# Nanobody Swaps on a RanGAP Surface

The starting design is a nanobody, a single-domain antibody fragment, aimed at the Ran GTPase-activating protein (RanGAP) of Fuerstiella marisgermanici. Every structure and every binding effect below is computed, not measured, and may be mistaken.

Target, possibly one domain of the protein: MRWPWGEGGLNCVQAMPALEMLYLDNSQISDESFSEFAANCSSSNPKLSAVFLENCAITDASKAALLQLVQHPSMSKLRLTGTKISRAVFEELFAAAPELSFSYGIGGGAEE

Starting nanobody: QVQLQESGGGLVQAGGSLRLSCAASGSTSGINAMGWYRQAPGKEREQVAGINTLGNTRYADSVKGRFTISRDNDTVYLQMNSLKPEDTAVYYCAASEYYNLYREGDWAYWGQGTQVTVSS

Backbone model:
Amino acid sequence: MRWPWGEGGLNCVQAMPALEMLYLDNSQISDESFSEFAANCSSSNPKLSAVFLENCAITDASKAALLQLVQHPSMSKLRLTGTKISRAVFEELFAAAPELSFSYGIGGGAEE
Amino acid sequence: QVQLQESGGGLVQAGGSLRLSCAASGSTSGINAMGWYRQAPGKEREQVAGINTLGNTRYADSVKGRFTISRDNDTVYLQMNSLKPEDTAVYYCAASEYYNLYREGDWAYWGQGTQVTVSS
């Protein structure tokens, strides 16, 4: 079942200050909606520690948003398997936050 | 599911060498790190070495300079040289979806273990 976030973006998440884990796997979230979320998550979601984006269609256009997200003080886990993020962008993210638990790669196995 | 099969354990004299192998099978496309843990009787399990698909490696201080981890596709190897009696343990292969080598909770898949015994 597809996640219906795409129409309103992630605006409802801004009202969830206790959120620790955000599950967006297989959602239709756009680069724009993701960027809006990432810009606000430090203040709106101070306890956020894990974001799951497996098989989402975000692209290298989300590089700046991803770099903001990995700098979130509570962030520990970011799952990017099956996204359209290039290896080069992933390597920049890993270099910026090597202590985070990243997943990355082509998404065929994630669907199974 | 991912299945891990260790081989290469056994009995060896102090100062000797062993090479452990671990083959991953099943749904392995999501595996981004593999490594070795060990547990001696009455002790807590400890990481021995890890390697990710970017080529980063990690070793426990107690094995640096003596053990070498390497990877060939879905198989990870542990070359163990200059073995000491304190290296005696069950050695477990582990695999992770994550690139991080430092978080024990990230290792989702485990082999059944292979015994390494180093006699003095």
């Amino acid at each position: 079942m597809r996640w219906p976030w795409g129409e309103g973006g992630l605006n409802c998440v801004q009202a969830m200050p206790a959120l620790e884990m955000l599950y967006l796997d297989n959602s239709q979230i756009s680069d724009e909606s993701f960027s809006e979320f990432a810009a606000n998550c430090s203040s709106s979601n101070p306890k956020l520690s894990a974001v799951f984006l497996e098989n989402c269609a975000i692209t290298d256009a989300s590089k700046a948003a991803l770099l903001q997200l990995v700098q979130h003080p509570s962030m520990s886990k970011l799952r990017l398997t099956g996204t359209k993020i290039s290896r080069a962008v992933f390597e920049e993210l890993f270099a910026a936050a090597p202590e985070l638990s990243f997943s990355y790669g082509i998404g065929g196995g994630a669907e199974e | 599911q991912v299945q891990l099969q260790e081989s290469g354990g056994g009995l060896v004299q102090a100062g000797g060498s062993l090479r452990l192998s671990c083959a991953a099978s099943g749904s392995t496309s999501g595996i981004n790190a593999m490594g070795w843990y060990r547990q001696a009787p009455g002790k807590e399990r400890e990481q021995v070495a890890g390697i990710n698909t970017l080529g980063n490696t990690r070793y426990a201080d107690s094995v640096k300079g003596r053990f070498t981890i390497s990877r060939d596709n879905d198989t990870v190897y542990l070359q163990m040289n200059s073995l000491k009696p304190e290296d005696t343990a069950v050695y477990y292969c582990a695999a992770s979806e994550y690139y991080n080598l430092y978080r024990e909770g990230d290792w989702a898949y485990w082999g059944q273990g292979t015994q390494v015994t180093v006699s003095s």

Residues are numbered straight along each chain, not by an antibody scheme. The nanobody sits against a strand, a helix and the loops beside them, using all three of its variable loops. From CDR1, N32 hydrogen-bonds to the backbone of the target's Y104. From CDR2, L54 rests on F94 of the target helix. CDR3 does the rest. Its E97 forms a salt bridge with the target's R79, and its D106 hydrogen-bonds to S101. Y98 lies over the strand residues, Y99 reaches the helix, and N100 and R103 meet the loop around E99.

Each trial changes the incumbent, meaning the best design so far. A swap that improves the prediction is kept; otherwise the incumbent stays.

1. What does L54→E + Y98→I do to the starting design? L54 touches the target's F94, while Y98 covers K77, R79, S101, F102 and S103 and hydrogen-bonds to R79. Predicted binding is much weaker, so the incumbent stays. The model places neither new side chain reliably. Isoleucine has no aromatic ring to spread over the strand, and glutamate puts a charge where a greasy residue sat; either could be to blame.

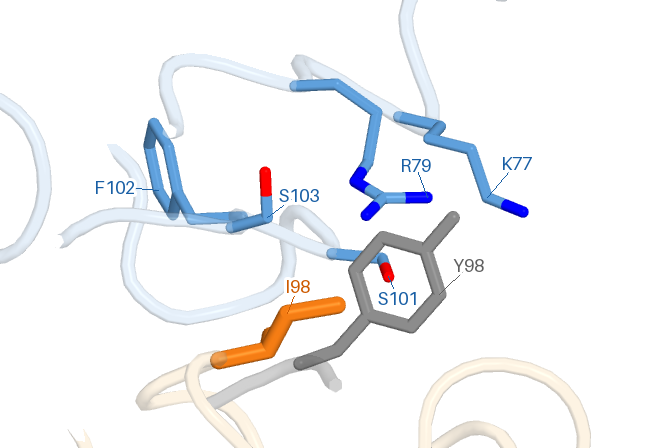
Close-up of Y98→I, with the old side chain in gray, the new one in orange and the target's K77, R79, S101, F102 and S103 in blue. Dashes in these pictures mark polar contacts in a single prediction; a bond that most other predictions lack is treated as absent in the text.

2. What if Y98→I is made alone, leaving L54 in place? The tyrosine has the same strand contacts and the same hydrogen bond to the target's R79. This single swap is also expected to hurt badly, and it is not kept. The position of I98 is again uncertain. Y98→I is therefore enough to cause a large predicted loss by itself, probably because the broad ring is missing.

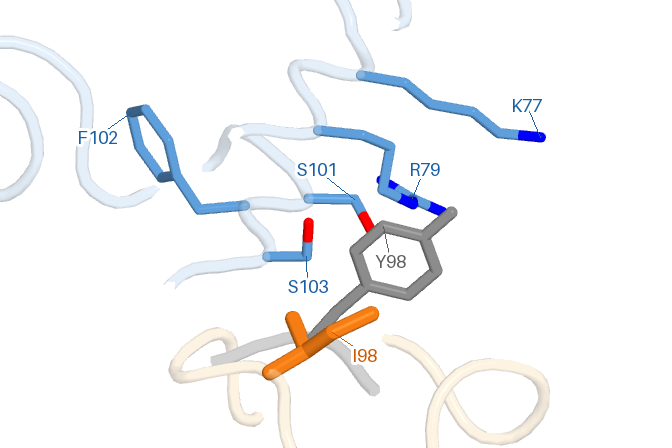
Close-up of Y98→I made alone, beside the target's K77, R79, S101, F102 and S103.

3. Would other greasy side chains serve, as in L54→V + Y98→L? L54 still meets the target's F94, and Y98 still lies on the strand from K77 to S103. The pair is predicted to destabilize the complex strongly, and the incumbent remains. Neither V54 nor L98 settles into a dependable pose. Leucine, like isoleucine, is greasy but not aromatic, which may matter at 98; the share due to V54 is unknown.

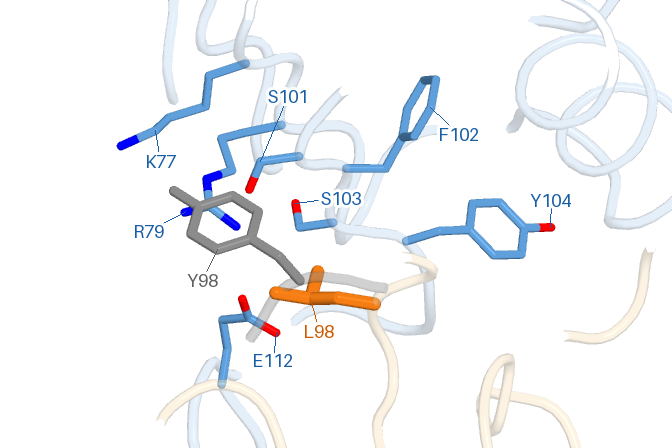
Close-up of Y98→L, with the target's K77, R79, S101, F102, S103, Y104 and E112 drawn.

4. Can the CDR1 contact take an acid, through N32→D? The asparagine side chain hydrogen-bonds to the backbone of the target's Y104. Predicted binding is weaker, and the swap is dropped. No reliable contacts can be read for D32. The two side chains are close in size, so the added negative charge is the likelier problem.

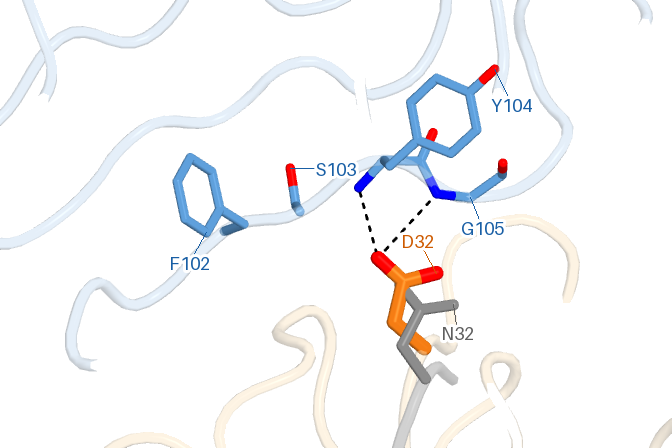
Close-up of N32→D near the target's F102, S103, Y104 and G105.

5. What follows from Y99→R in CDR3? Y99 nestles among the target's F90, F94 and Y104, hydrogen-bonds to R87, and pairs backbone to backbone with F102. The swap is expected to hurt a great deal, and Y99 stays. The model is unsure where R99 goes. An arginine gives up the aromatic ring and brings a positive charge towards the target's own R87, a plausible double cost.

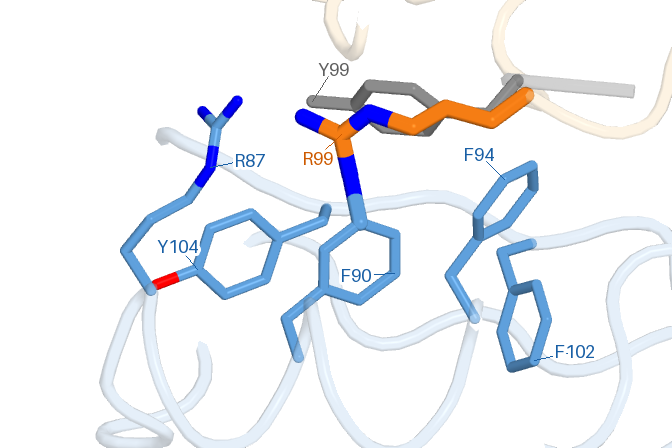
Close-up of Y99→R among the target's R87, F90, F94, F102 and Y104.

6. How does R103→W fare, further along CDR3? R103 lies against the target's S76 and hydrogen-bonds to the backbone of E99. The complex is predicted to be less stable, so the incumbent holds. W103 has no trustworthy placement. The loss of a positive charge close to the acidic E99 may contribute.

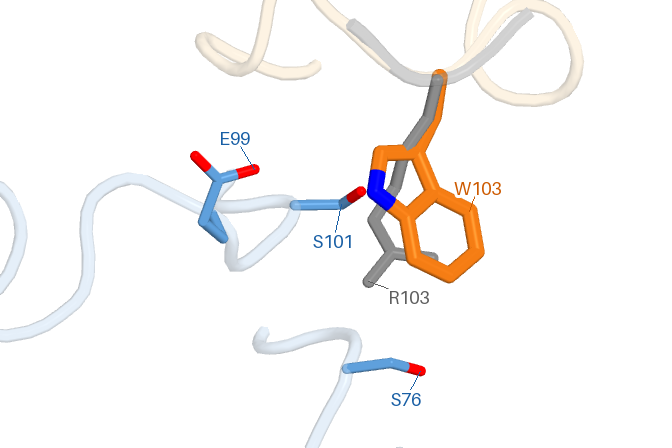
Close-up of R103→W beside the target's S76, E99 and S101.

7. Is N100→D, a near match in size, a safe change? The asparagine side chain hydrogen-bonds to the backbone of the target's P98 and E99. Predicted binding turns out much weaker, and N100 is retained. The pose of D100 is not dependable. Aspartate would place a negative charge next to the target's negative E99, and repulsion is the likely reason.

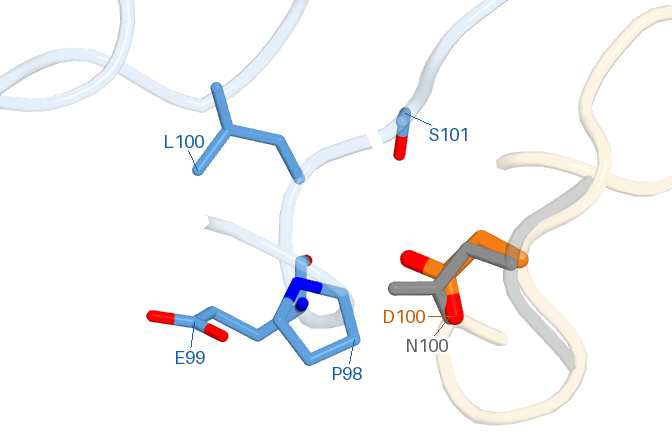
Close-up of N100→D, laid onto the earlier design's pose, with the target's P98, E99, L100 and S101.

8. What about R103→L, which is smaller than tryptophan and also uncharged? The arginine has the same neighbors as before, S76 and the backbone of E99 on the target. This swap, too, is expected to hurt, and it goes no further. L103 cannot be placed with confidence. As with tryptophan, the arginine's charge and polar end are gone, which fits the predicted loss.

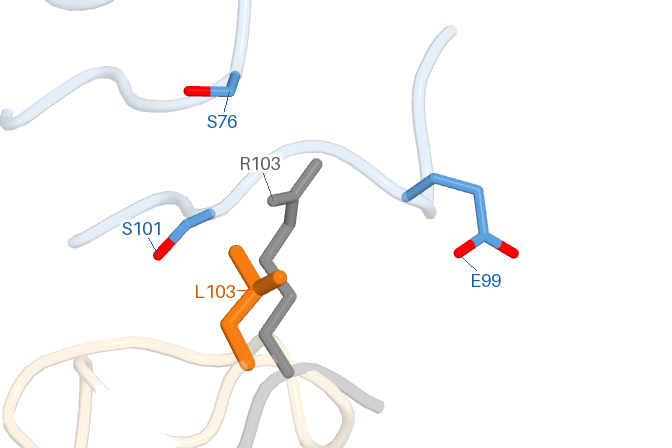
Close-up of R103→L beside the target's S76, E99 and S101.

9. Does N56→T matter, out in CDR2? N56 makes only marginal contact with the target's F94. The swap is predicted to stabilize the complex, and T56 joins the incumbent. T56 itself touches F94 no more than N56 did. Elsewhere, the binder's N100 now rests on the target's E99, but the contacts do not show why T56 would bring that about.

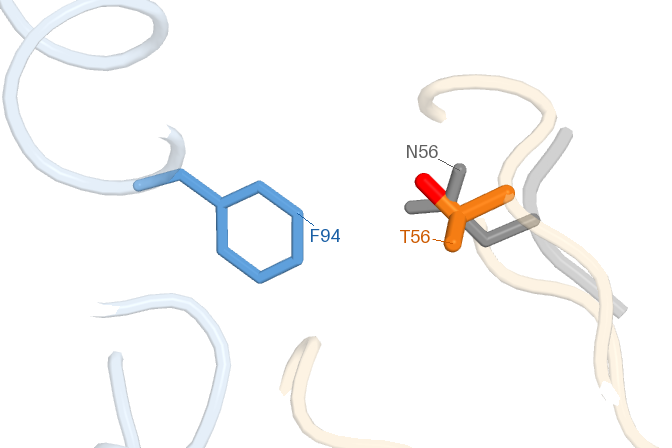
Close-up of N56→T near the target's F94.

10. Would a larger, aromatic residue do better in CDR2, through L54→F? In the new incumbent, L54 lies against the target's R87, E91 and F94. Predicted binding is far weaker, and leucine stays. F54 finds no position the model trusts. Here the swap stands alone, so the loss belongs to it; phenylalanine may simply be too bulky for the space.

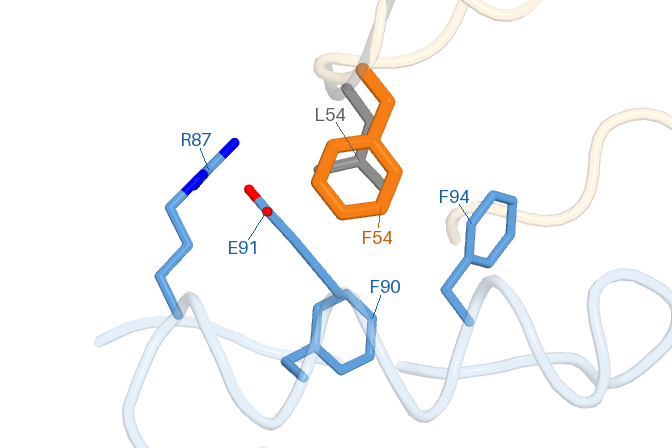
Close-up of L54→F beside the target's R87, F90, E91 and F94.

11. What is left if the ring at 99 is trimmed to a small greasy group, Y99→V? Y99 hydrogen-bonds to the target's R87, sits among F90, F94 and Y104, and shares a backbone pairing with F102. The swap is predicted to weaken binding, and it is rejected. V99 keeps the pairing and leans on F102, but it no longer reaches the helix or Y104. The binder's L54 also loses E91 and F94, and N100 loses E99, while N32 gains S103. Valine is probably too small to fill the tyrosine's place.

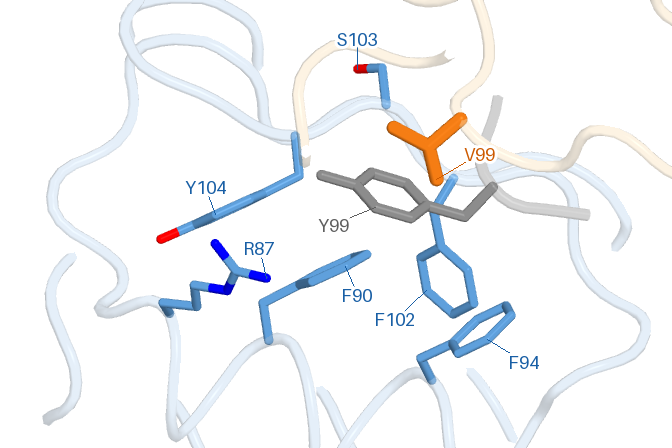
Close-up of Y99→V among the target's R87, F90, F94, F102, S103 and Y104.

12. What does Y102→I change in CDR3? Y102 rests on the target's E99. This swap is expected to help, and I102 is carried forward. I102 touches the same glutamate, so the listed contacts do not explain the gain. They do show that a tyrosine is not needed at this spot.

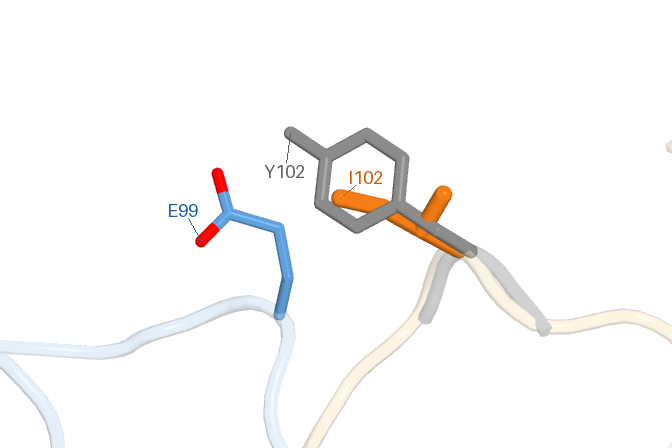
Close-up of Y102→I beside the target's E99.

13. Could Y98→T work, given that threonine keeps a hydroxyl group? Y98 still spans the target's K77, R79, S101, F102 and S103 and hydrogen-bonds to R79. The complex is predicted to be strongly destabilized, and Y98 remains. T98 has no settled pose. A hydroxyl without the large ring seems not to be enough, in line with the isoleucine and leucine results.

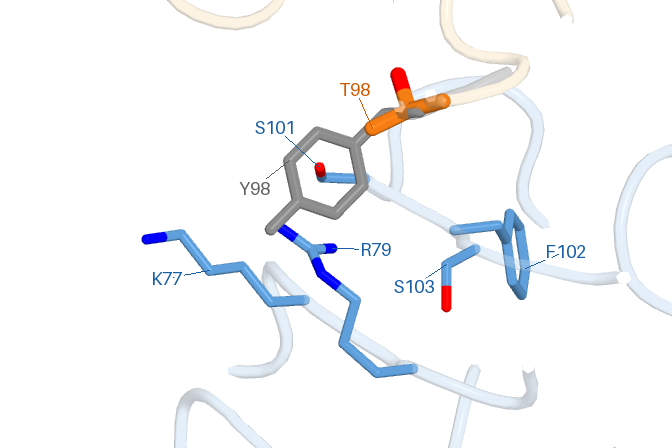
Close-up of Y98→T beside the target's K77, R79, S101, F102 and S103.

14. How do N32→Y + N100→V behave together? N32 hydrogen-bonds to the backbone of the target's Y104, and N100 rests on E99. Predicted binding is weaker, so neither swap is kept. Yet the contacts grow. Y32 hydrogen-bonds to T81, keeps its bond to the Y104 backbone and lies on S103, Y104 and G105. V100 touches E99, L100 and S101, and the binder's Y99 gains a hydrogen bond to the Y104 backbone. These contacts do not explain the loss, and the pair cannot be separated.

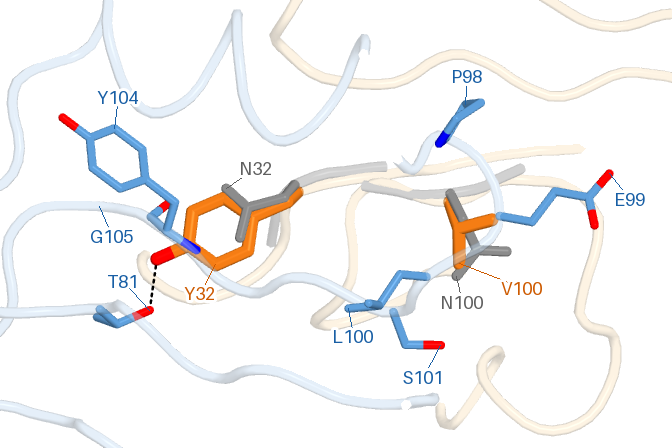
Close-up of N32→Y and N100→V, with the target's T81, P98, E99, L100, S101, Y104 and G105.

15. Does N100→D fare differently now that the incumbent carries T56 and I102? N100 currently rests on the target's E99. The answer is again a much weaker predicted complex, and asparagine stays. D100 is still not placed reliably. The earlier inference holds: a second negative charge beside E99 is probably unwelcome.

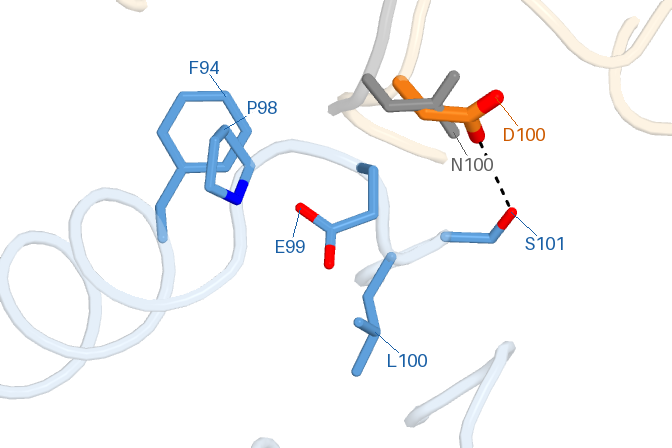
Close-up of N100→D near the target's F94, P98, E99, L100 and S101.

16. And N32→D, tried on this same incumbent? N32 holds the backbone of the target's Y104 through its side chain. The swap is expected to hurt badly, and it is discarded. This time D32 is placed, hydrogen-bonding to the backbone of both Y104 and G105. The contacts therefore do not account for the loss, though the added negative charge remains a suspect.

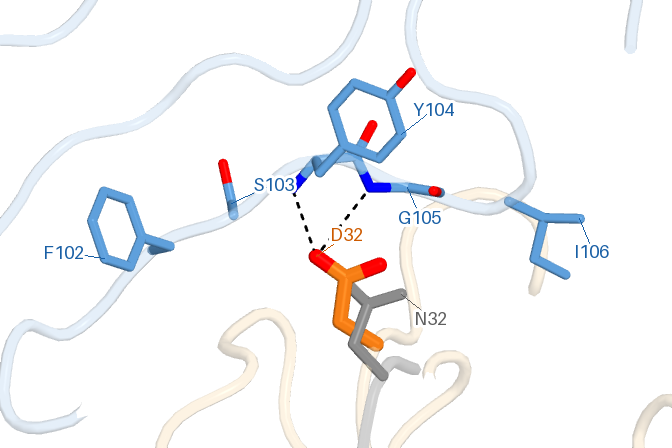
Close-up of N32→D near the target's F102, S103, Y104, G105 and I106.

17. What becomes of the helix contacts under L54→I + Y99→N? L54 touches the target's E91 and F94; Y99 sits with F90, F94 and Y104 and pairs with the F102 backbone. Predicted binding is much weaker, and the incumbent is unchanged. Neither I54 nor N99 has a dependable pose. Asparagine is small and polar, a poor stand-in for a ring among aromatic residues, but the part played by I54 cannot be told apart.

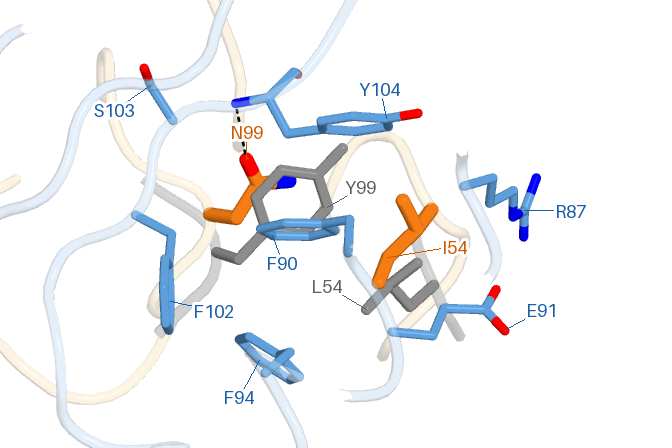
Close-up of L54→I and Y99→N, with the target's R87, F90, E91, F94, F102, S103 and Y104.

18. What do N32→S + T53→K do as a pair? N32 hydrogen-bonds to the backbone of the target's Y104, and the backbone of T53 hydrogen-bonds to R87. Together they are predicted to strengthen binding, and both enter the incumbent. Oddly, S32 only grazes Y104 and K53 only grazes R87. The contacts do not explain the gain, and neither swap can claim it alone.

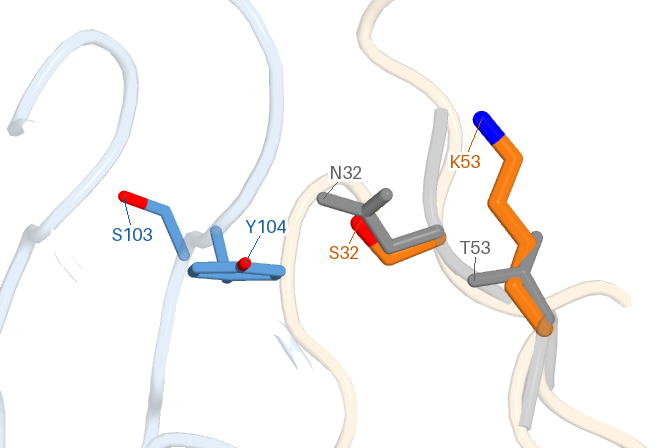
Close-up of N32→S and T53→K, with the target's S103 and Y104 drawn.

19. Does A108→G matter, near the end of CDR3? A108 has no lasting contact with the target. Predicted binding is essentially unchanged, and alanine stays. G108 makes no lasting contact either, which fits the flat result.

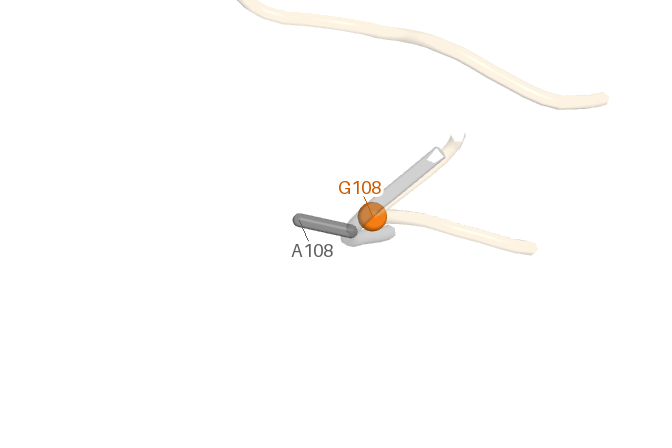
Close-up of A108→G, with no target residue near enough to be drawn.

The best design overall is the incumbent from trial 18, which carries N32→S, T53→K, N56→T and Y102→I. It is predicted to bind much more strongly than the starting design.

Final nanobody: QVQLQESGGGLVQAGGSLRLSCAASGSTSGISAMGWYRQAPGKEREQVAGINKLGTTRYADSVKGRFTISRDNDTVYLQMNSLKPEDTAVYYCAASEYYNLIREGDWAYWGQGTQVTVSS

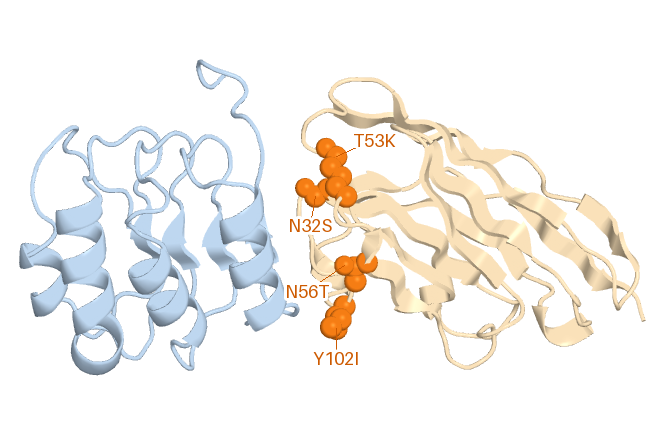
The whole final complex, with the target in pale blue, the nanobody in pale orange and the side chains that differ from the start as orange spheres.

What does this target want from a binder? The predictions favor keeping two neighboring tyrosines in CDR3. Y98 covers the strand around R79 and F102, and isoleucine, leucine and threonine all fail there, so a large aromatic ring looks important. Y99 fills the space between the target's F90, F94 and Y104; arginine and valine each weaken the prediction, as does asparagine alongside L54→I.

At 54, leucine suits the helix surface by F94. Phenylalanine alone is predicted to be much worse, while glutamate, valine and isoleucine were tried only with a tyrosine swap, so their own effects are unknown.

Near the target's E99, the predictions favor an uncharged N100 and advise against aspartate. They also favor arginine at 103 over tryptophan or leucine, and isoleucine over tyrosine at 102. At 32, an acid is best avoided; serine does well, but only as tested with K53. Threonine at 56 is favored for reasons the contacts do not reveal, and 108 seems indifferent to glycine.

E97, bridged to R79, and D106, bonded to S101, still hold their places in the final model. Neither was varied, so their importance is a reasonable guess, not a tested lesson.